The starting design was a 112-residue nanobody set against a toxin from Pseudomonadota, with its CDR loops and framework both in the interface.

Target: MSSFKLTVAAEEDLIRIYTEGVIAFGPEQASRYHQMLFQAFGFLADNPRAATVRPELTKDIRIHPTGTHIVLYTVRKQDILILRIRHQHEDWLDHD

Starting binder: EVQLVESGGGLVQAGGSLRLSCVASGITIKNSLVAWYRQPPGNERDWVATIYRGDPDYADSVKGRFTVSRDNAKNTLYLQMNSLEPEDTATYYCWDDKKDIWGQGTLVTVSS

Predicted starting complex, target first:
Amino acid sequence: MSSFKLTVAAEEDLIRIYTEGVIAFGPEQASRYHQMLFQAFGFLADNPRAATVRPELTKDIRIHPTGTHIVLYTVRKQDILILRIRHQHEDWLDHD
Amino acid sequence: EVQLVESGGGLVQAGGSLRLSCVASGITIKNSLVAWYRQPPGNERDWVATIYRGDPDYADSVKGRFTVSRDNAKNTLYLQMNSLEPEDTATYYCWDDKKDIWGQGTLVTVSS
Repeated sequence: MSSFKLTVAAEEDLIRIYTEGVIAFGPEQASRYHQMLFQAFGFLADNPRAATVRPELTKDIRIHPTGTHIVLYTVRKQDILILRIRHQHEDWLDHD
Repeated sequence: EVQLVESGGGLVQAGGSLRLSCVASGITIKNSLVAWYRQPPGNERDWVATIYRGDPDYADSVKGRFTVSRDNAKNTLYLQMNSLEPEDTATYYCWDDKKDIWGQGTLVTVSS
């Protein structure tokens, strides 16, 4: 019964991460990283409460670090919804 | 300071309609993923809808009844709720991904 869905925003994040990865490290490394992200989504779908609830301000949005990124997601009745994938330690709150 | 303020909640009979507003200040929500959540009494906060660049998505329980939209000129997110049912009773919250902030909520009560 475990599954995940991605927002359009998260899909765009994945495309950007992949294309930047190809440019920086080549297609083989970018593909391995892409697979790792999808494995993380599957893990979170199977273990929806594995990530720590964020501090007091964001109790219903969960964050899971993976690789050099963080996965923001929310738990739904039958699945999880991947909201965004952002670079870890980047000033992501100020991005458009 | 950055702030989201929900309004438009109230008491409505089943089958009725309400339109909720979420006014943002201190940030521009035009390019944000913005969301509506609701918290029924005594329950956890549940996802209702998102909108990103004019692409809305909805929880199955509200598809066809609720419409999310955004007015960029007013920096405001809307939730049009039609055909309301008693199980839609909840405090409704908006959320913005850029600043990871919530509004304080607006209460919707649907009576039979």

All structures and binding changes here are a computational model's predictions, and none was measured. Residues are numbered sequentially along each chain, not by an antibody scheme.

In CDR1, L33 lay against target T7, A9 and L83. In CDR2, Y52 rested on the helix carrying target V8, A9 and E12, and hydrogen-bonded to E12, which also paired with binder R53. In CDR3, W95 covered target strand residues I61 and L83, D97 formed salt bridges with target R84 and R86, and D100 hydrogen-bonded to target T58.

From the framework, Y37 met target I61 and T74, W47 met target R76 and L81, and W102 met target D60 and I61. Binder E44 and R45 paired with target R49 and D60, respectively. Each variant was made from the best design so far, called the reference, and compared with it. All changes were to the binder.

R53Q+K98R+D100L replaced the arginine paired with target E12, a CDR3 lysine that grazed the target's tail around W92, and the aspartate bonded to target T58. The variant was likely a far poorer binder than the starting design. It had no reliable pose, and the loss could not be assigned to any one change.

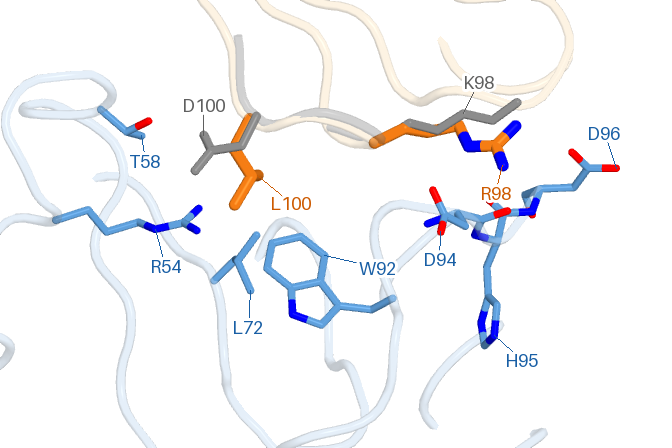
K98R and D100L laid onto the earlier pose near target T58, L72 and W92, with old side chains gray, new ones orange and target residues blue. In every panel, a dashed line is a polar contact in that particular model; a bond that most other predictions lack is treated as absent in the text.

K99Y changed a CDR3 lysine with no lasting target contact. Predicted affinity about matched the reference, so the change was not kept. The tyrosine found no steady partner either, which suggested that this position contributed little.

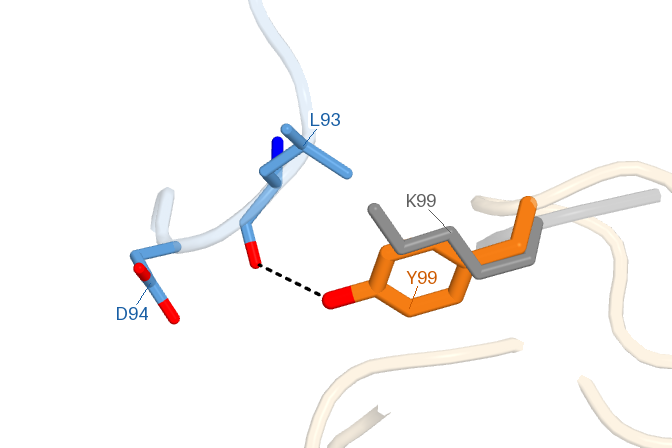
K99Y with target L93 and D94.

N31K+L33Y+D55E altered the CDR1 leucine on target T7, A9 and L83, along with residues that only brushed target D96 (N31) and V8 (D55). Together, the changes were predicted to impair binding severely. No dependable pose emerged. Position 33 had the closest involvement with the target, making it a suspect, but this variant did not isolate it.

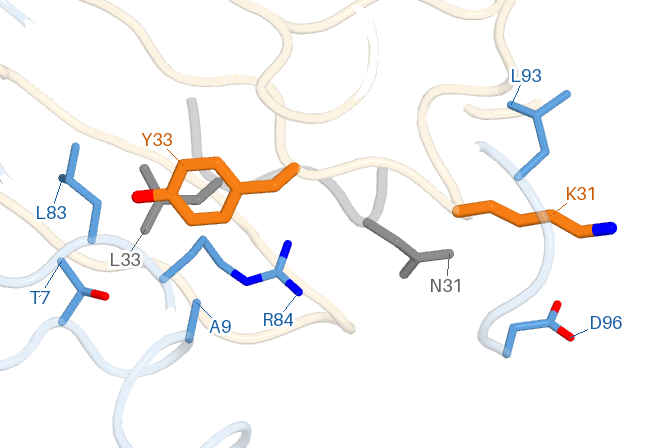
L33Y and N31K with target T7, A9, L83, R84 and D96.

R53K exchanged the arginine paired with target E12 for another positive residue. The binder was expected to bind about equally well, and the reference stood. Lysine kept the salt bridge, so arginine's particular shape seemed unnecessary.

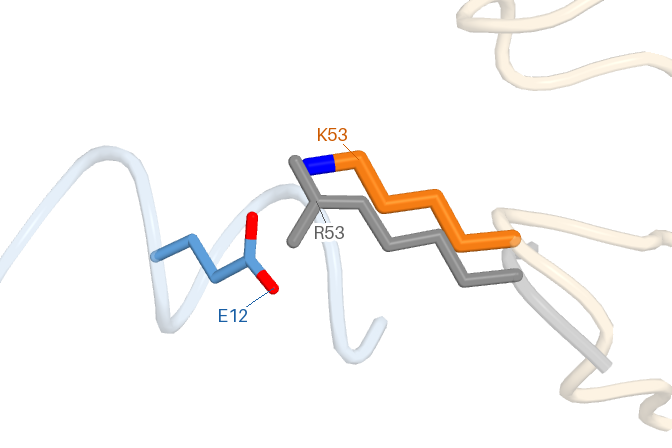
R53K with target E12.

D100M removed the CDR3 aspartate's hydrogen bond to target T58. This was likely a better binder, and it became the reference. The methionine settled against target I63, L72 and W92, while binder W102 gained contact with target K59. A flexible, nonpolar side chain probably suited this hydrophobic patch better than a carboxylate, which is costly to strip of water. The leucine tried here earlier had come with other changes, so it was no fair comparison.

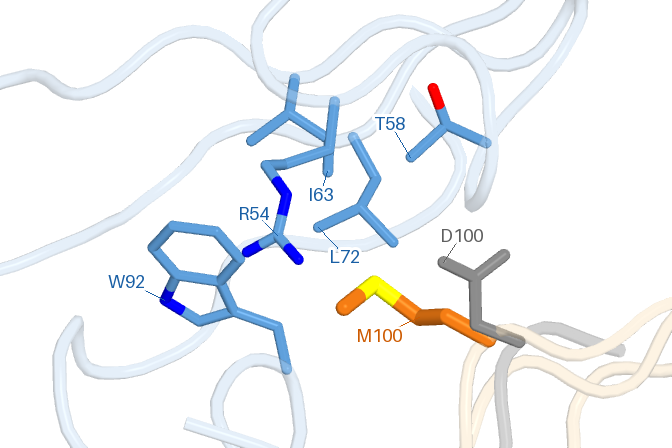
D100M with target T58, I63, L72 and W92.

L33F enlarged the CDR1 residue that, in this reference, touched target T7, L83 and R84. Predicted affinity increased, and the change was carried forward with D100M. The ring lay on target A9, L83 and R84, plausibly filling the space between helix and strand more completely.

The surrounding contacts shifted too. Binder Y52 reached target R84, and binder D57 hydrogen-bonded to the backbone of target V8, although binder D55 came close to the similarly charged target E12. Binder W47 left target T74 and R76, and binder R45 lost a backbone hydrogen bond to target D60.

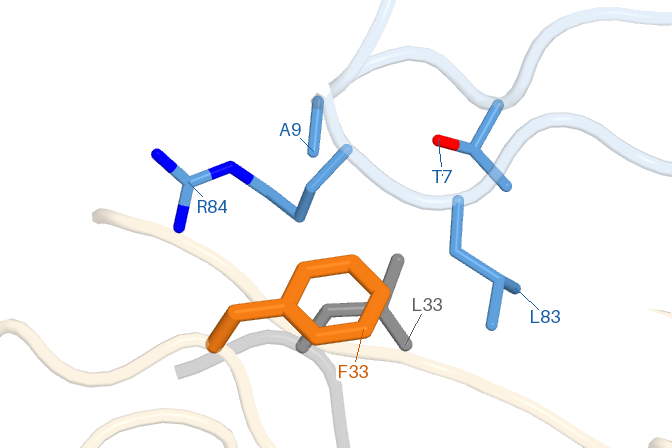
L33F with target T7, A9, L83 and R84.

F33P+P56A+D57N replaced that phenylalanine, a CDR2 proline at the edge of target V8, and the aspartate that lay on target T7 and V8 and bonded to the V8 backbone. The combination was predicted to impair binding greatly. With no trustworthy pose, the lost ring, the lost charge and the altered backbone preferences all remained possible causes.

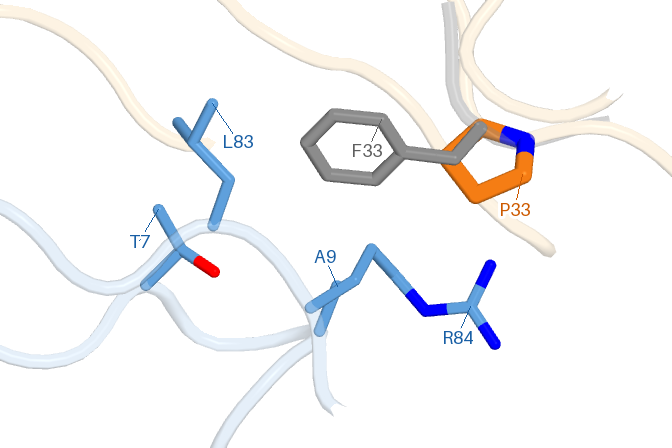
F33P laid onto the earlier pose, with target T7, A9, L83 and R84.

F33Y added a hydroxyl to the ring resting on target A9, L83 and R84. The binder was expected to bind far worse, and no convincing pose was found. The site may have lacked room or a hydrogen-bond partner for the hydroxyl. This also fitted the earlier loss with N31K+L33Y+D55E.

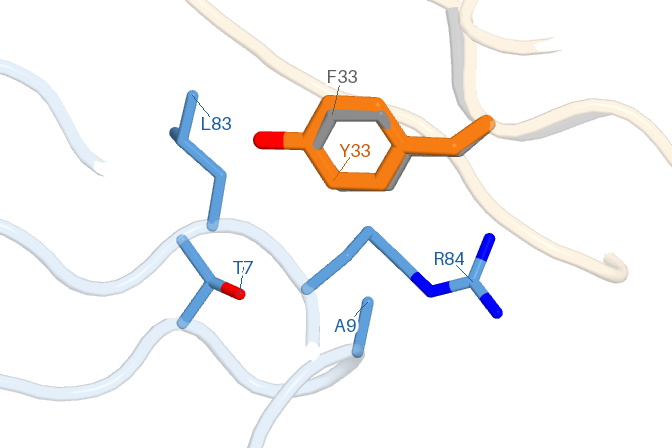
F33Y laid onto the earlier pose, with target T7, A9, L83 and R84.

T28F+D97Y+K98Y put aromatic rings in place of a CDR1 threonine with no regular contact, the aspartate paired with target R84 and R86, and the lysine skimming target W92. This was likely a much poorer binder. The model could not place it reliably. Removing the acid from the arginines was a plausible cause, though the other changes could have contributed.

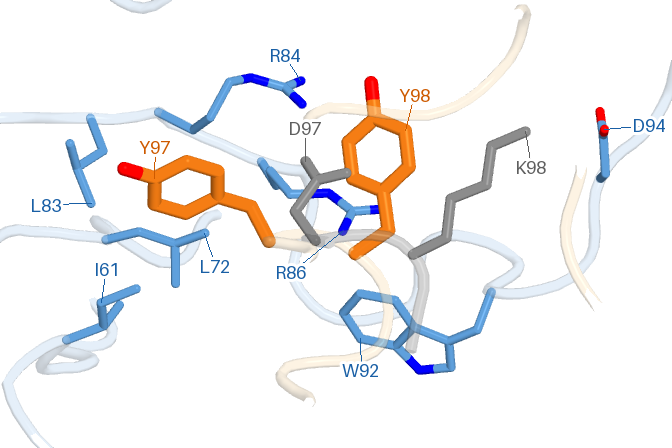
D97Y and K98Y laid onto the earlier pose, with target L72, R84, R86 and W92.

D57Y changed only the CDR2 aspartate at target T7 and V8. Predicted affinity fell sharply, and the pose was uncertain. A small carboxylate is well suited to accepting a hydrogen bond from exposed backbone at the start of a helix, and a bulky ring probably could not take over that role.

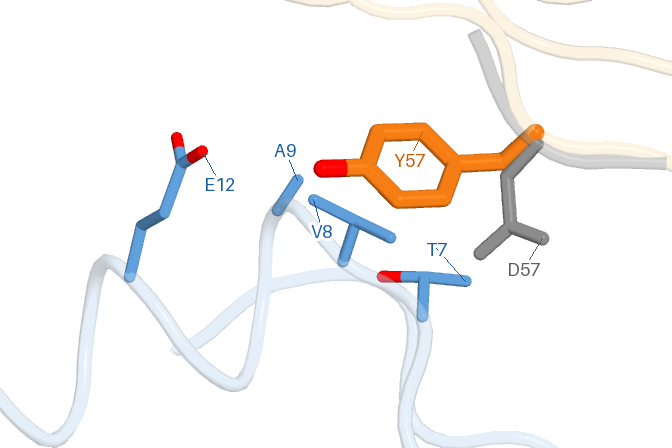
D57Y laid onto the earlier pose, with target T7, V8, A9 and E12.

F33L+G54T+M100N restored leucine against target A9, L83 and R84, changed a CDR2 glycine with no stable contact, and replaced the methionine on target I63, L72 and W92. The changes were predicted to impair binding. L33 touched target T7, A9 and R84 but missed L83, T54 touched nothing consistently, and N100 kept only target W92. Reduced nonpolar contact at positions 33 and 100 was a reasonable explanation, though their shares could not be separated.

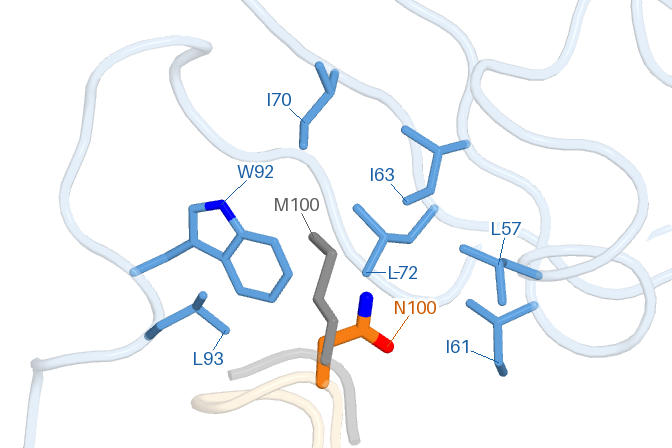
M100N with target I63, L72 and W92.

F33L+D57E+M100N made the same replacements at those nonpolar sites and lengthened the aspartate bonded to the target V8 backbone. The binder was expected to bind much worse. L33 still reached target T7, A9, L83 and R84, but neither E57 nor N100 held a contact. The steeper drop than in the previous variant hinted that keeping the charge at position 57 was not enough, although G54T also differed between them.

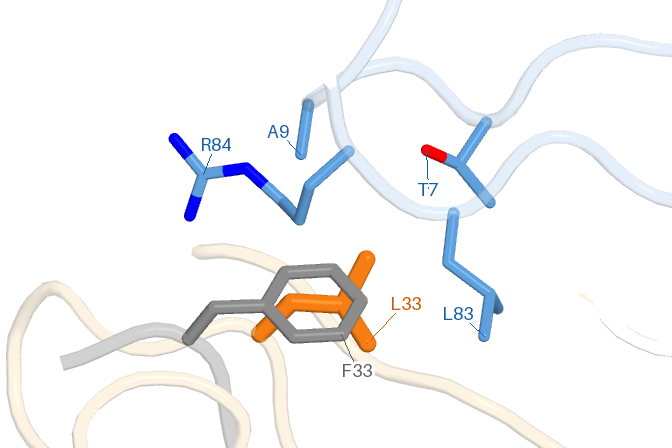
F33L with target T7, A9, L83 and R84.

T28S+D55L+D97E changed the noncontacting CDR1 threonine, the CDR2 aspartate close to target E12, and the CDR3 aspartate that paired with target R84 and R86 and bonded to the R86 backbone. This was likely a better binder and became the reference, retaining F33 and M100.

S28 still made no steady contact. L55 leaned on target V8, and the clash of charges with target E12 was gone. E97 kept the salt bridges and added side-chain packing against target L72 and R84, though without the backbone bond. Relief of repulsion and the longer acid's reach could each have helped, but neither was tested alone.

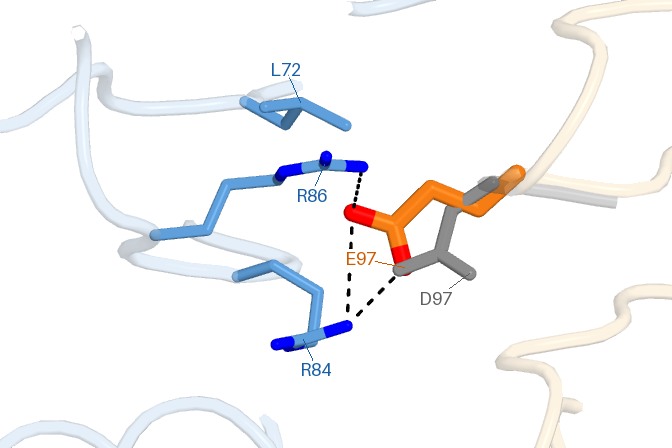
D97E with target L72, R84 and R86.

K98W replaced the CDR3 lysine that lightly touched target W92, L93 and D94. Predicted affinity decreased. The tryptophan did meet target H95, so the contacts did not readily explain the loss. Giving up a positive charge near the acidic tail was one possibility.

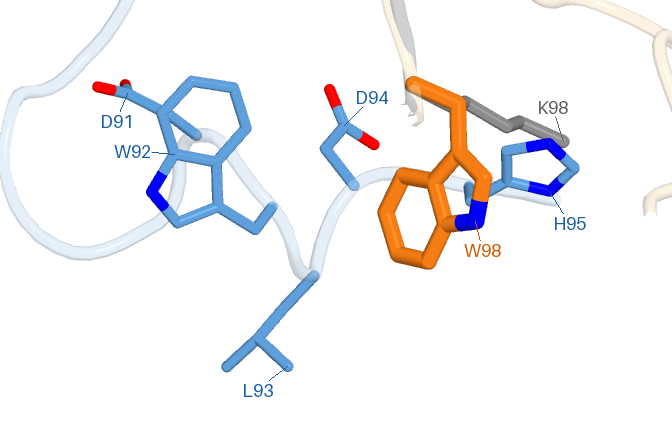
K98W with target D91, W92, L93, D94 and H95.

R53Y removed an arginine that now sat near the similarly charged target R16. The change was predicted to have little effect on binding and was not kept. The tyrosine had no persistent contact, and binder M100 lost touch with target I63. As with R53K, the arginine itself appeared dispensable.

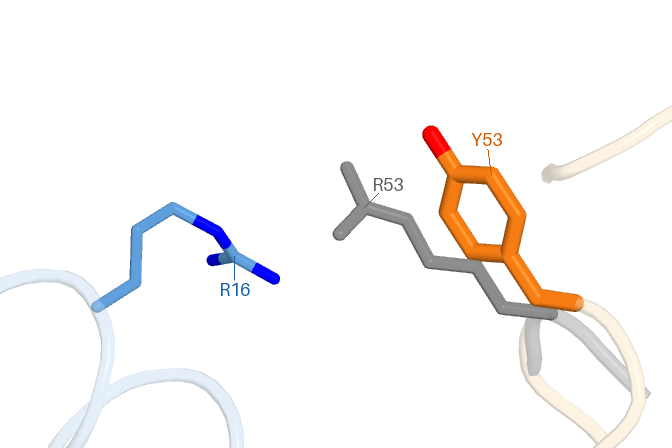
R53Y with target R16.

L55N put a polar residue in place of the leucine on target V8. The binder was expected to bind about as well, and leucine stayed. The asparagine hydrogen-bonded to target E12 instead. Either neutral residue apparently found a useful partner while avoiding repulsion from that glutamate.

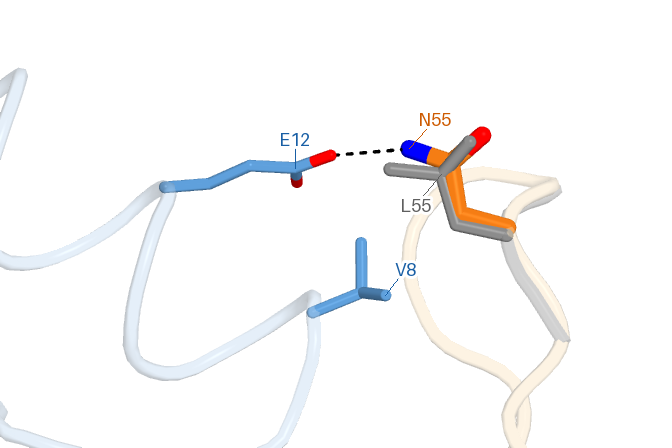
L55N with target V8 and E12.

F33V+R53D+K99L shrank the residue on target A9, L83 and R84, reversed the charge near target R16, and replaced a lysine that only grazed target D94. This was likely a far poorer binder, with no credible pose. Because positions 53 and 99 had tolerated other changes, suspicion fell on the small, branched valine, but it was not isolated.

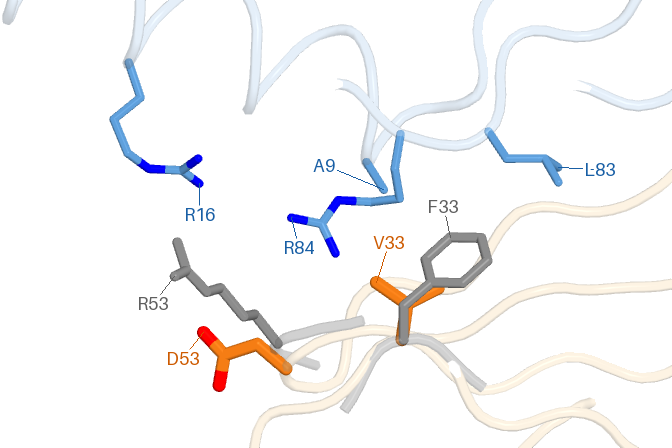
F33V and R53D laid onto the earlier pose, with target A9, R16, L83 and R84.

D57Q replaced the aspartate at target T7 and V8 with a longer, neutral amide. Predicted affinity dropped steeply, and no pose could be trusted. Tyrosine and glutamine had now each lost badly alone, and asparagine and glutamate in combinations. The backbone interaction probably depended on both aspartate's short reach and its charge.

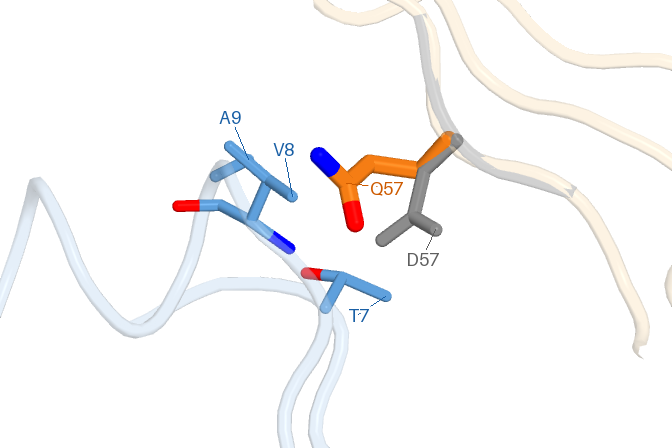
D57Q laid onto the earlier pose, with target T7, V8 and A9.

Y52E replaced the CDR2 tyrosine that lay on target A9 and R84 and hydrogen-bonded to R84. The change was predicted to impair binding. The glutamate formed a salt bridge with target R84 but left A9, while binder L55 lost target V8 and binder E97 lost target L72. The new charge pair apparently did not make up for the ring's packing.

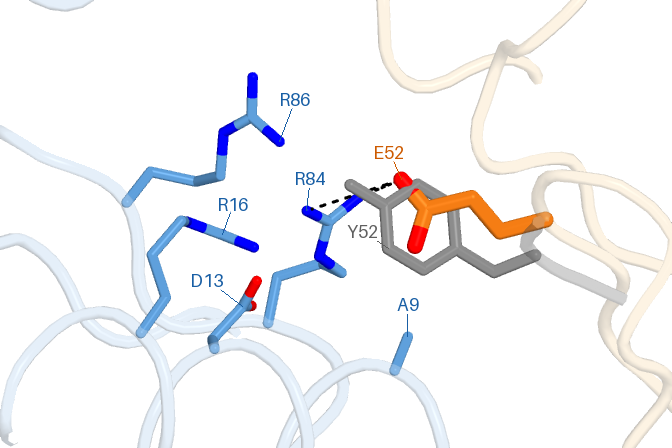
Y52E with target A9, R84 and R86.

The best design overall carried T28S+L33F+D55L+D97E+D100M. It had a confidently modelled interface and was predicted to bind far better than the starting design.

Final binder: EVQLVESGGGLVQAGGSLRLSCVASGISIKNSFVAWYRQPPGNERDWVATIYRGLPDYADSVKGRFTVSRDNAKNTLYLQMNSLEPEDTATYYCWDEKKMIWGQGTLVTVSS

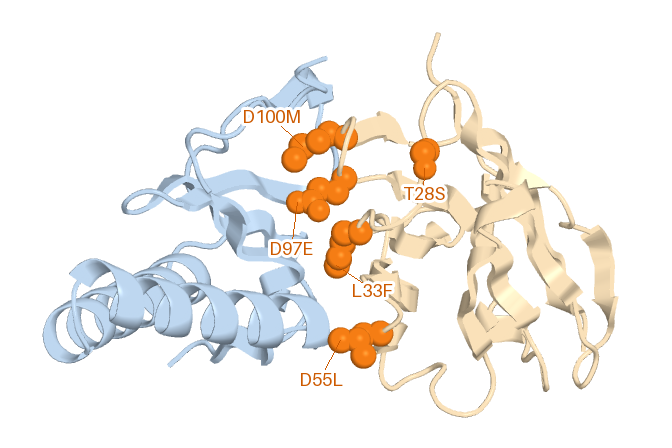
The whole final complex, with the target pale blue, the binder pale orange and side chains that differ from the start as orange spheres.

For this target, the predictions favored phenylalanine at binder position 33, against target A9, L83 and R84, with tyrosine at 52 alongside. They favored aspartate at 57 for the target V8 backbone, an acid at 97 for target R84 and R86, and methionine at 100 for the nonpolar patch around target I63. Binder Y37, W95 and W102 covered target I61, W47 covered target L81, and R45 paired with target D60, though none of these was varied.

Position 55 accepted leucine or asparagine, and positions 53 and 99 appeared permissive. The predictions argued against tyrosine at 33, any tested replacement of D57, glutamate at 52 and tryptophan at 98. More tentatively, they disfavored a small residue at 33, a short polar one at 100, and an acid at 55 beside target E12.